# A nanobody against an actinomycete imine deaminase

The nanobody covers a patch of the reactive intermediate/imine deaminase from Actinomycetes where a helix runs into a loop, next to two strands and the C-terminal tail. All structures and outcomes here are computed predictions, untested by experiment.

Target sequence: MEKLTSNELPRPAGPYSHVVVANGFAFTAGFGPHDPVTGELPDGIEAQTEAVIRNVERALAAVNLDLSSVVKVTAHLADLADFAAYNRVYERMFPAPYPVRTTVGSQLSGFLVEIDVVAALPQ

Starting nanobody: QVQLVESGGGLVQAEGSLRLSCLVSGDILENAAVGWYRQAPGKQREFVARILLGGKINYADSVRGRFTISKDNSKKTLYLQMGSLQPEDTAVYYCRLIWGSLYWGQGTQVTVSS

Predicted structure:
């Protein structure tokens, strides 16, 4: 089992790892839409969803994976009224065939969307 | 079991070149995910170059344009071609392979003198 951080990602906002590898899977932290260098947030749900998915991509790249390896997605939206806009960006960025997904409404601290994923390692 | 053996390190003058090799046991290199990392004295191990599972290549900003990662599946070898070497490139270089888990080589020392 390996617990990893990457300087390509926003600094952890607390005591957690960016990626954990265990039993043939990679588990990512939840990522908000923060720029990995500046910490800045883009405006609006579509730009924020894209920024979140790019942070997920950076986390997957830390273990040499991309979105095609993702088996499970958990998404949290500050407002479920944003679902259609979030889903439009998601569909554009994730390759088919799609992973399983849960999307729920949640209180988020200062941003509109947060995503974590589970991905399968090559074997 | 997976075994990784790095070679090709050594002492080189600034602006010089080296090629690192990582020999991978078994017939797994073609489908494994691979990369190079380095650790300078007193610093944390840092990413240098990697080949994503889909074939895309990433480099750390500090080495982009100077280093090239490649692999030869028939020789079961991952390479790092290092050019325009500078003293700040001095480190132990490790190959990493991902195949159901993460595997690290023992490392090879690269020392760049002025």
């Amino acid at each position: 089992m390996e617990k990893l951080t990457s300087n390509e990602l926003p600094r952890p906002a607390g005591p957690y790892s960016h990626v954990v590898v265990a039993n043939g899977f990679a588990f990512t932290a939840g990522f908000g839409p923060h720029d990995p260098v500046t910490g800045e947030l883009p405006d609006g749900i579509e730009a924020q969803t894209e920024a979140v998915i790019r942070n997920v991509e950076r986390a997957l790249a830390a273990v040499n994976l991309d979105l095609s390896s993702v088996v499970k997605v958990t998404a949290h939206l500050a407002d479920l009224a944003d679902f259609a806009a979030y889903n439009r960006v998601y569909e554009r960025m994730f390759p088919a065939p799609y992973p399983v997904r849960t999307t729920v409404g949640s209180q988020l601290s200062g941003f509109l969307v947060e995503i974590d994923v589970v991905a399968a390692l090559p074997q | 079991q997976v075994q990784l053996v790095e070679s090709g390190g050594g002492l080189v003058q600034a602006e010089g070149s080296l090629r690192l090799s990582c020999l991978v046991s078994g017939d797994i290199l073609e489908n494994a995910a691979v990369g190079w990392y380095r650790q300078a004295p007193g610093k944390q191990r840092e990413f240098v170059a990697r080949i994503l599972l889909g074939g895309k290549i990433n480099y750390a900003d500090s080495v982009r344009g100077r280093f090239t990662i490649s692999k030869d599946n028939s020789k079961k070898t991952l390479y790092l071609q290092m050019g325009s070497l500078q003293p700040e490139d001095t480190a132990v270089y490790y190959c990493r392979l991902i195949w159901g888990s993460l595997y690290w080589g023992q490392g090879t020392q690269v020392t760049v003198s002025s």

Numbering is sequential along each chain and follows no antibody scheme. Initially, the binder's CDR1 and CDR2 gather around target Asn64, while CDR3 reaches the strands and tail. Each mutant is compared with the parent sequence, the best design so far.

## 1. Ala33Phe and Leu52Tyr

When Ala33Phe and Leu52Tyr enter the parent sequence, predicted binding is greatly weakened. In the parent, Ala33 (CDR1) rests against target Asn64, and Leu52 (CDR2) against Ala61 and Asn64. The mutant has no reliable pose, perhaps because aromatic rings crowd this loop.

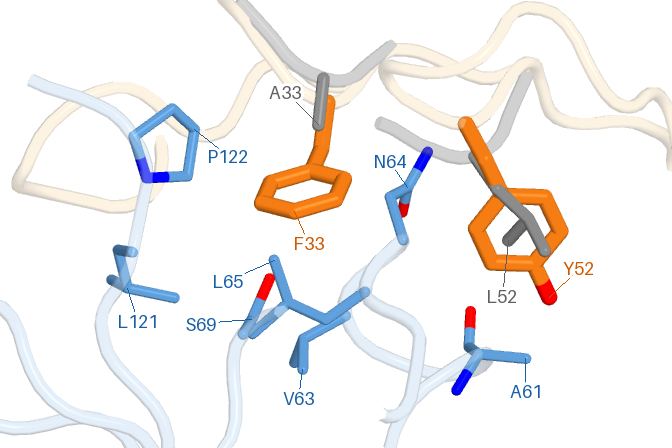
Ala33Phe and Leu52Tyr overlaid on the parent's pose near Ala61 and Asn64, with old side chains gray, new ones orange and target residues blue. Here and below, any dashes link polar atoms that lie close in one sampled model; the text counts only contacts that most of the models share.

## 2. Leu52Tyr and Leu53Phe

Were the binder to take on Leu52Tyr and Leu53Phe, the expected result would be a large loss of binding. Leu53 normally lies against target Leu65 and Pro122 and shares a backbone hydrogen bond with Asn64. The complex cannot be modelled confidently. Tyr52 is common to both mutants so far, but is never tested alone.

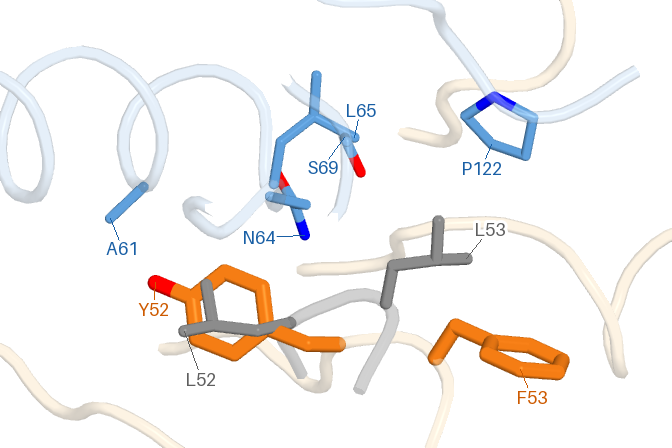
Leu52Tyr and Leu53Phe overlaid on the parent's pose near Asn64, Leu65 and Pro122.

## 3. Gly35Asn and Leu102Phe

Gly35Asn with Leu102Phe weakens predicted binding. Asn35 gains a hydrogen bond to target Asn64, and Phe102 in CDR3 keeps the leucine's contacts with Glu2, Leu4 and Val21. However, the binder's Arg50 loses its packing on Asn64, Ile98 leaves Pro122, and Gly100 loses its backbone bond to Gly24. The added bulk may shift the binder.

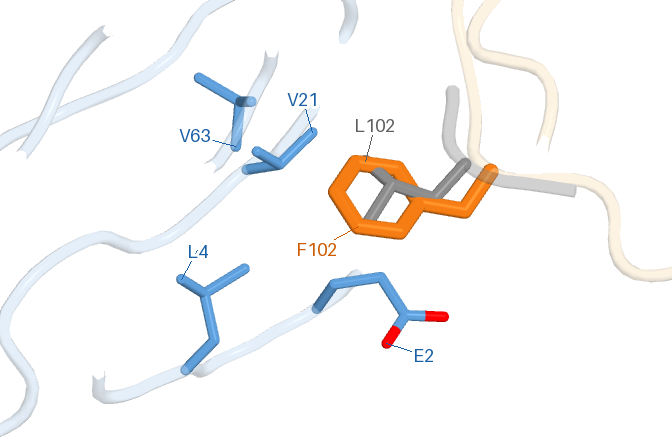
Leu102Phe beside target Glu2, Leu4 and Val21.

## 4. Leu53Ser and Arg96Leu

For Leu53Ser with Arg96Leu, the computed verdict is worse binding. Ser53 trades contact with target Pro122 for a hydrogen bond to Ser69. In CDR3, Arg96 donates hydrogen bonds to Asn64 and the Ala62 backbone, which a leucine side chain cannot do. Either loss could matter.

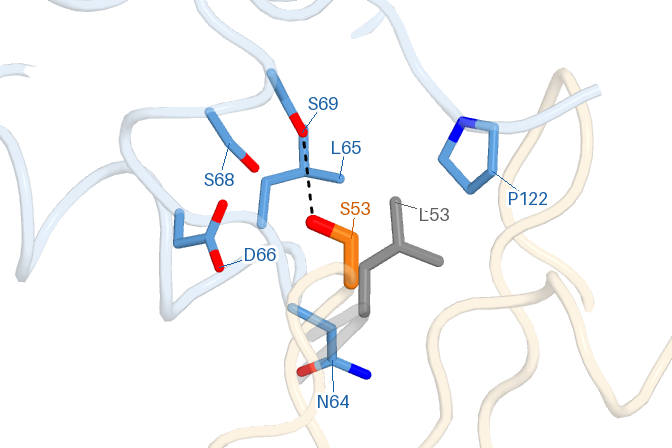
Leu53Ser among target Leu65, Ser69 and Pro122.

## 5. Gly54Asp and Leu102Trp

The Gly54Asp, Leu102Trp mutant is predicted to bind far worse. No dependable pose emerges, so explanations are tentative. Gly54 grazes target Asp66, which could repel an aspartate, and tryptophan may be too large for Leu102's place on the strands.

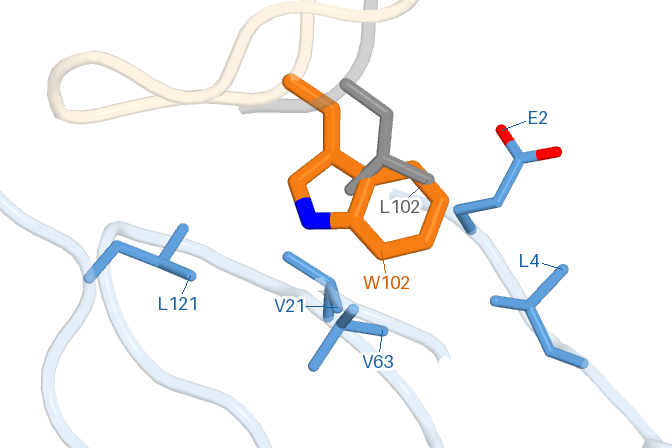
Leu102Trp near target Glu2, Leu4 and Val21.

## 6. Ile51Pro and Leu52Phe

When Ile51Pro and Leu52Phe are introduced, modelled binding drops sharply, and the binder's placement is uncertain. Ile51 bonds to target Asn64 through its backbone. Proline lacks an amide hydrogen and may distort this segment, while Phe52 adds bulk beside Ala61.

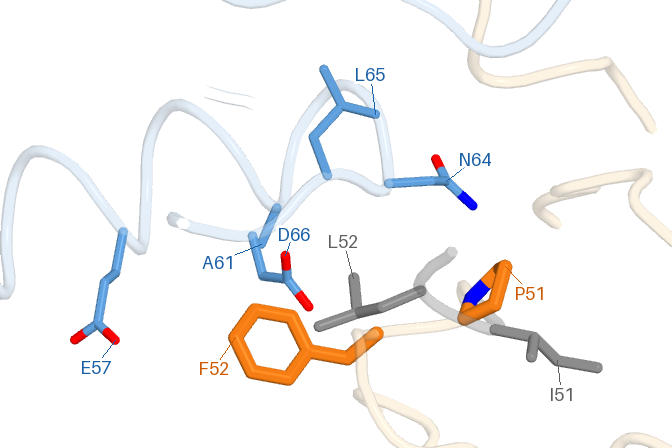
Ile51Pro and Leu52Phe overlaid on the parent's pose near Ala61 and Asn64.

## 7. Ile98Trp and Leu102Glu

Adopting Ile98Trp and Leu102Glu would bring a large predicted loss of binding. Ile98 nestles among target Val63, Asn64, Leu121 and Pro122, where tryptophan may not fit. Glu102 would put a negative charge beside Glu2 and nonpolar Val21. Without a trustworthy pose, both ideas remain conjecture.

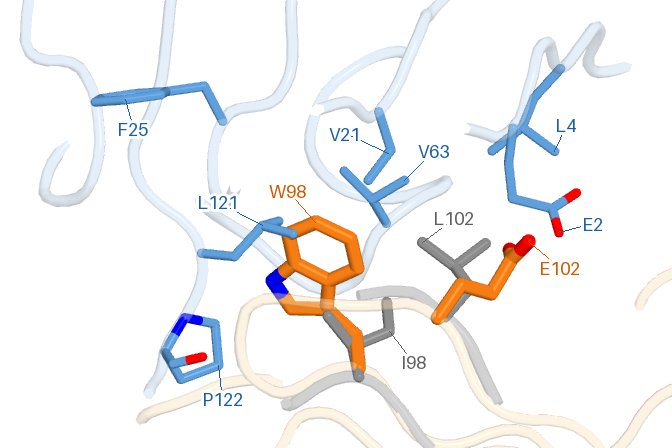
Ile98Trp and Leu102Glu overlaid on the parent's pose near Glu2, Val21, Val63 and Leu121.

## 8. Asn31Ile and Ser101Gly

Asn31Ile with Ser101Gly weakens computed binding. Before and after, binder position 31 only brushes target Pro122, and position 101 only brushes Leu121. These contacts do not explain the loss.

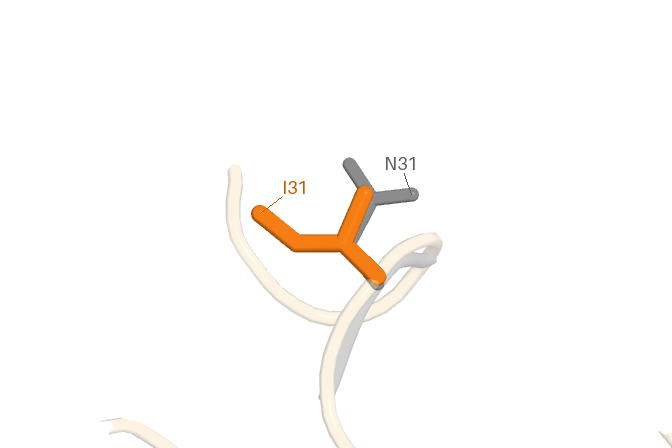
Asn31Ile, with no target residue near enough to draw.

## 9. Ala33Gly and Gly100Arg

For Ala33Gly with Gly100Arg, the predicted verdict is improved binding. Gly33 makes less contact with target Asn64 than alanine does. Arg100 keeps the backbone bond to Pro122 but drops the one to Gly24. The binder's Arg50 also stops packing on Asn64, and Ile98 on Pro122. These losses leave the gain unexplained, and neither replacement can be credited alone. Both enter the parent sequence.

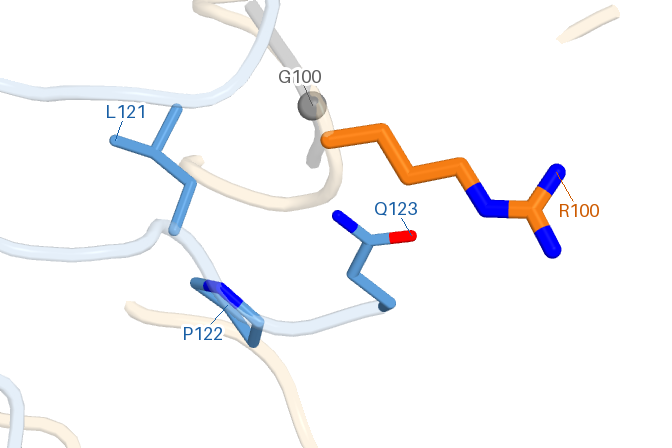
Gly100Arg beside target Leu121, Pro122 and Gln123.

## 10. Ser101Gly and Leu102Ile

The Ser101Gly, Leu102Ile mutant is expected to bind better. Gly101 still skims target Leu121, and Ile102 meets Glu2 and Val21, as leucine does in the current parent. Isoleucine's branching may suit the strands better. Ser101Gly also appears in mutant 8, so its own effect is unclear. Both replacements are carried forward.

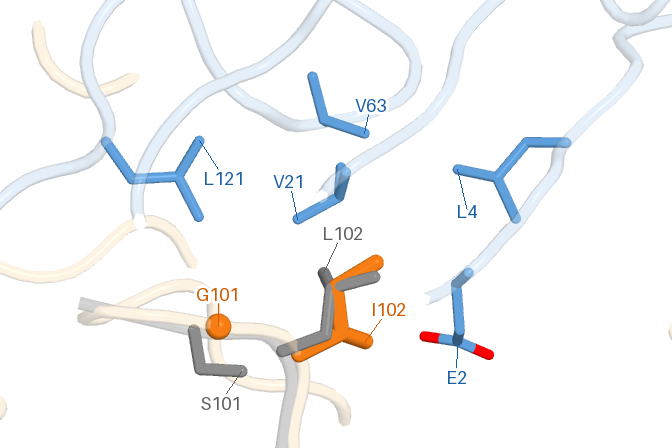
Ser101Gly and Leu102Ile near target Glu2, Val21 and Leu121.

## 11. Gly33Tyr and Asn58Ile

When Gly33Tyr and Asn58Ile are added, predicted binding is much weaker, with no convincing pose. Gly33 lightly touches target Asn64 and Pro122, and Asn58 grazes Ala61. Together with mutant 1, this suggests little room for a ring at position 33.

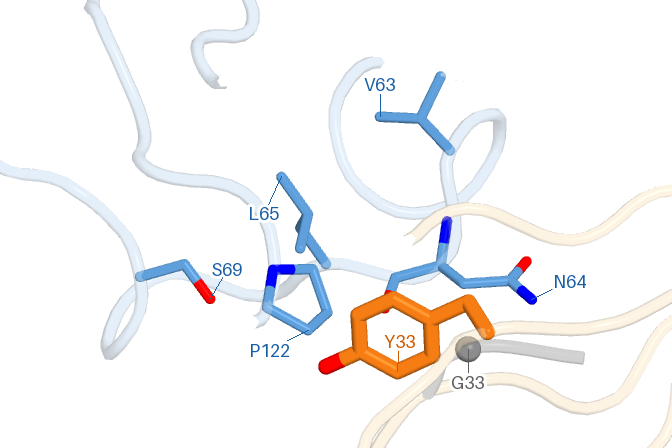
Gly33Tyr near target Asn64, Leu65 and Pro122.

## 12. Leu53Lys and Arg96Tyr

With Leu53Lys and Arg96Tyr, the binder would suffer a large loss of modelled binding. Lys53 bonds to target Ser68 but abandons Leu65 and Pro122. Tyr96 still bonds to Asn64 but loses the Ala62 backbone. New contacts, including binder Phe47 with Glu8 and Trp104 with Glu2, apparently do not compensate.

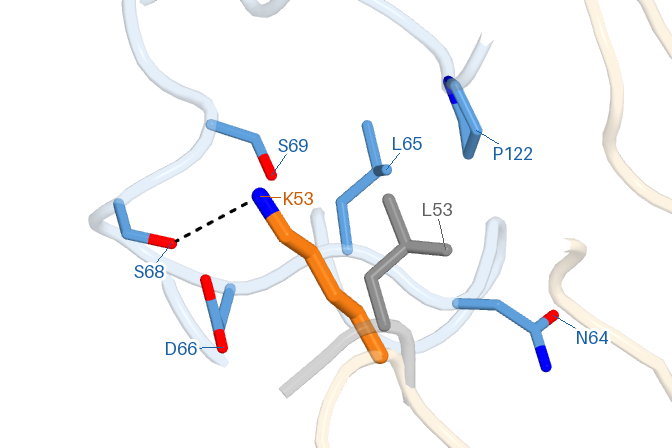
Leu53Lys near target Leu65, Ser68 and Pro122.

## 13. Gly101Phe and Ile102Ala

Gly101Phe with Ile102Ala greatly weakens predicted binding. Phe101 hardly engages target Leu121, and Ala102 seems too short to pack against Glu2 and Val21. Binder Arg96 gives up Ala62 and Asn64 for a salt bridge with Glu2, and Tyr37 takes over at Ala62. Ile51 also loses its bond to Asn64, so the disruption extends beyond CDR3.

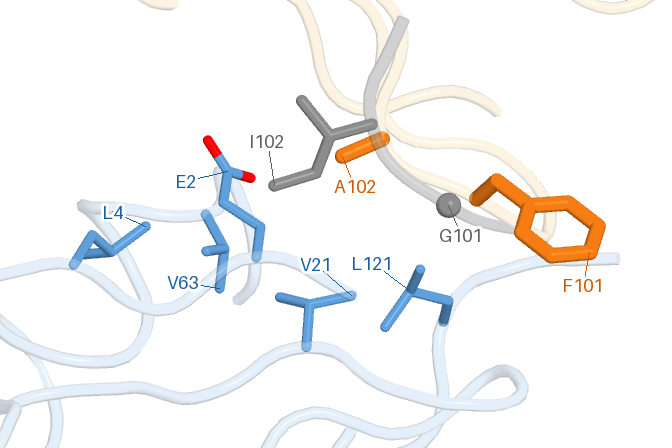
Gly101Phe and Ile102Ala near target Glu2, Val21 and Leu121.

## 14. Leu52Phe and Leu53Glu

For Leu52Phe with Leu53Glu, the computed verdict is far worse binding. Phe52 extends its contacts to target Leu65, but Glu53 loses both that residue and the backbone bond to Asn64. Binder Arg50 regains packing on Asn64 yet loses its salt bridge with Glu8. A carboxylate probably suits the nonpolar Leu65 and Pro122 poorly.

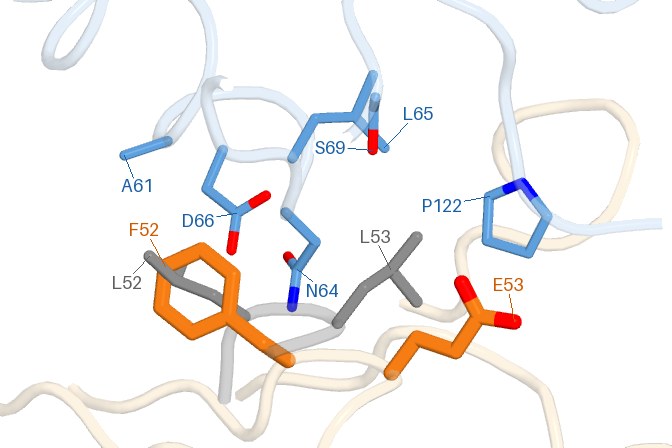
Leu52Phe and Leu53Glu near target Asn64, Leu65 and Pro122.

## 15. Leu52Lys and Leu53Met

The Leu52Lys, Leu53Met mutant is predicted to bind much less well. Lys52 retains target Ala61 and Asn64, while Met53 holds Asn64 and Pro122 but loses Leu65. So small a change in contacts hardly explains the drop, though lysine's charge beside the binder's own Arg50 could contribute.

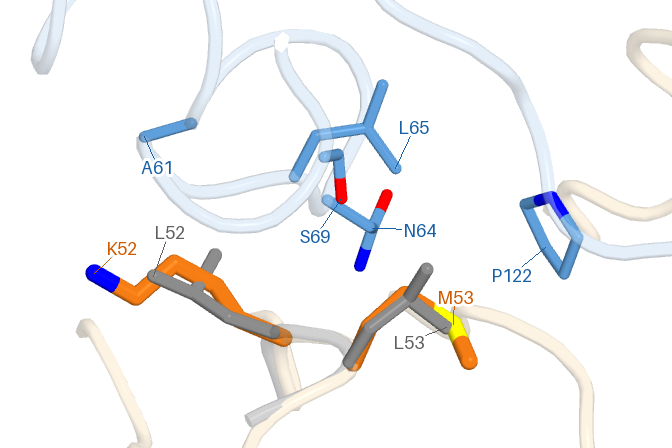
Leu52Lys and Leu53Met near target Ala61, Asn64 and Pro122.

## 16. Leu53Ile and Ile98Val

When Leu53Ile and Ile98Val are introduced, predicted binding improves. Ile53 preserves the backbone bond to target Asn64 and the packing against Leu65 and Pro122. The smaller Val98 still contacts Val63, Asn64 and Leu121. With the same partners throughout, a subtly better fit is plausible. Both replacements are kept.

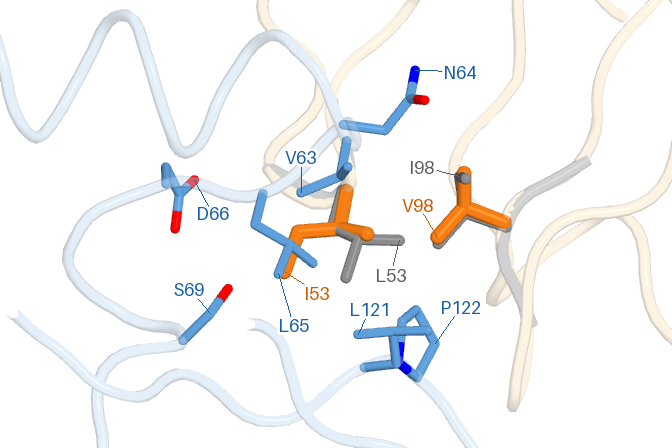
Leu53Ile and Ile98Val among target Val63, Asn64, Leu65, Leu121 and Pro122.

## The final design

Mutant 16 is the best overall, carrying Ala33Gly, Leu53Ile, Ile98Val, Gly100Arg, Ser101Gly and Leu102Ile. It is predicted to bind far better than the starting nanobody, with a confidently modelled interface.

Final sequence: QVQLVESGGGLVQAEGSLRLSCLVSGDILENAGVGWYRQAPGKQREFVARILIGGKINYADSVRGRFTISKDNSKKTLYLQMGSLQPEDTAVYYCRLVWRGIYWGQGTQVTVSS

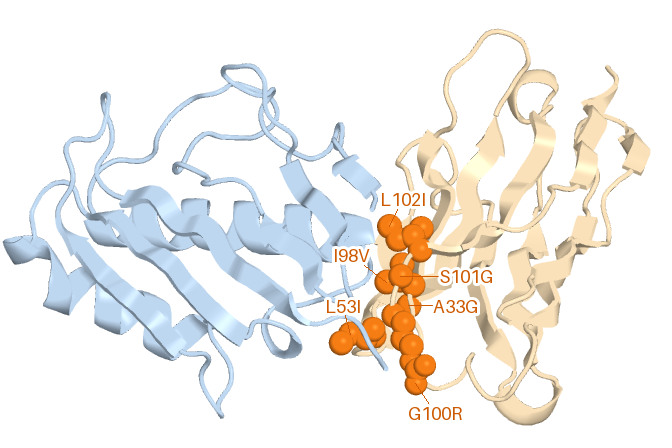
The final complex, with the target pale blue, the binder pale orange and the replaced side chains as orange spheres.

## What this target wants

The predictions favor a hydrogen-bond network around target Asn64, supplied by the backbones of binder residues 34, 51 and 53 and by Arg96. Arginine suits the helix end: Arg96 bonds to the Ala62 backbone, and Arg50 to the Ala61 backbone while pairing with Glu8. At the target's tail, binder Trp99 and Arg100 engage Pro122 and Gln123.

Around this network, the predictions favor branched aliphatic side chains: Leu52 against Ala61 and Asn64, Ile53 against Leu65 and Pro122, Val98 against Val63 and Leu121, and Ile102 against Glu2 and Val21. Positions 33 and 101 are glycine in the best design.

They disfavor aromatic rings at 33, 52, 53, 98, 101 and 102, charges at 52, 53 and 102, alanine at 102, proline at 51, and replacing Arg96. Because every mutant pairs two replacements, these preferences are inferred from combinations.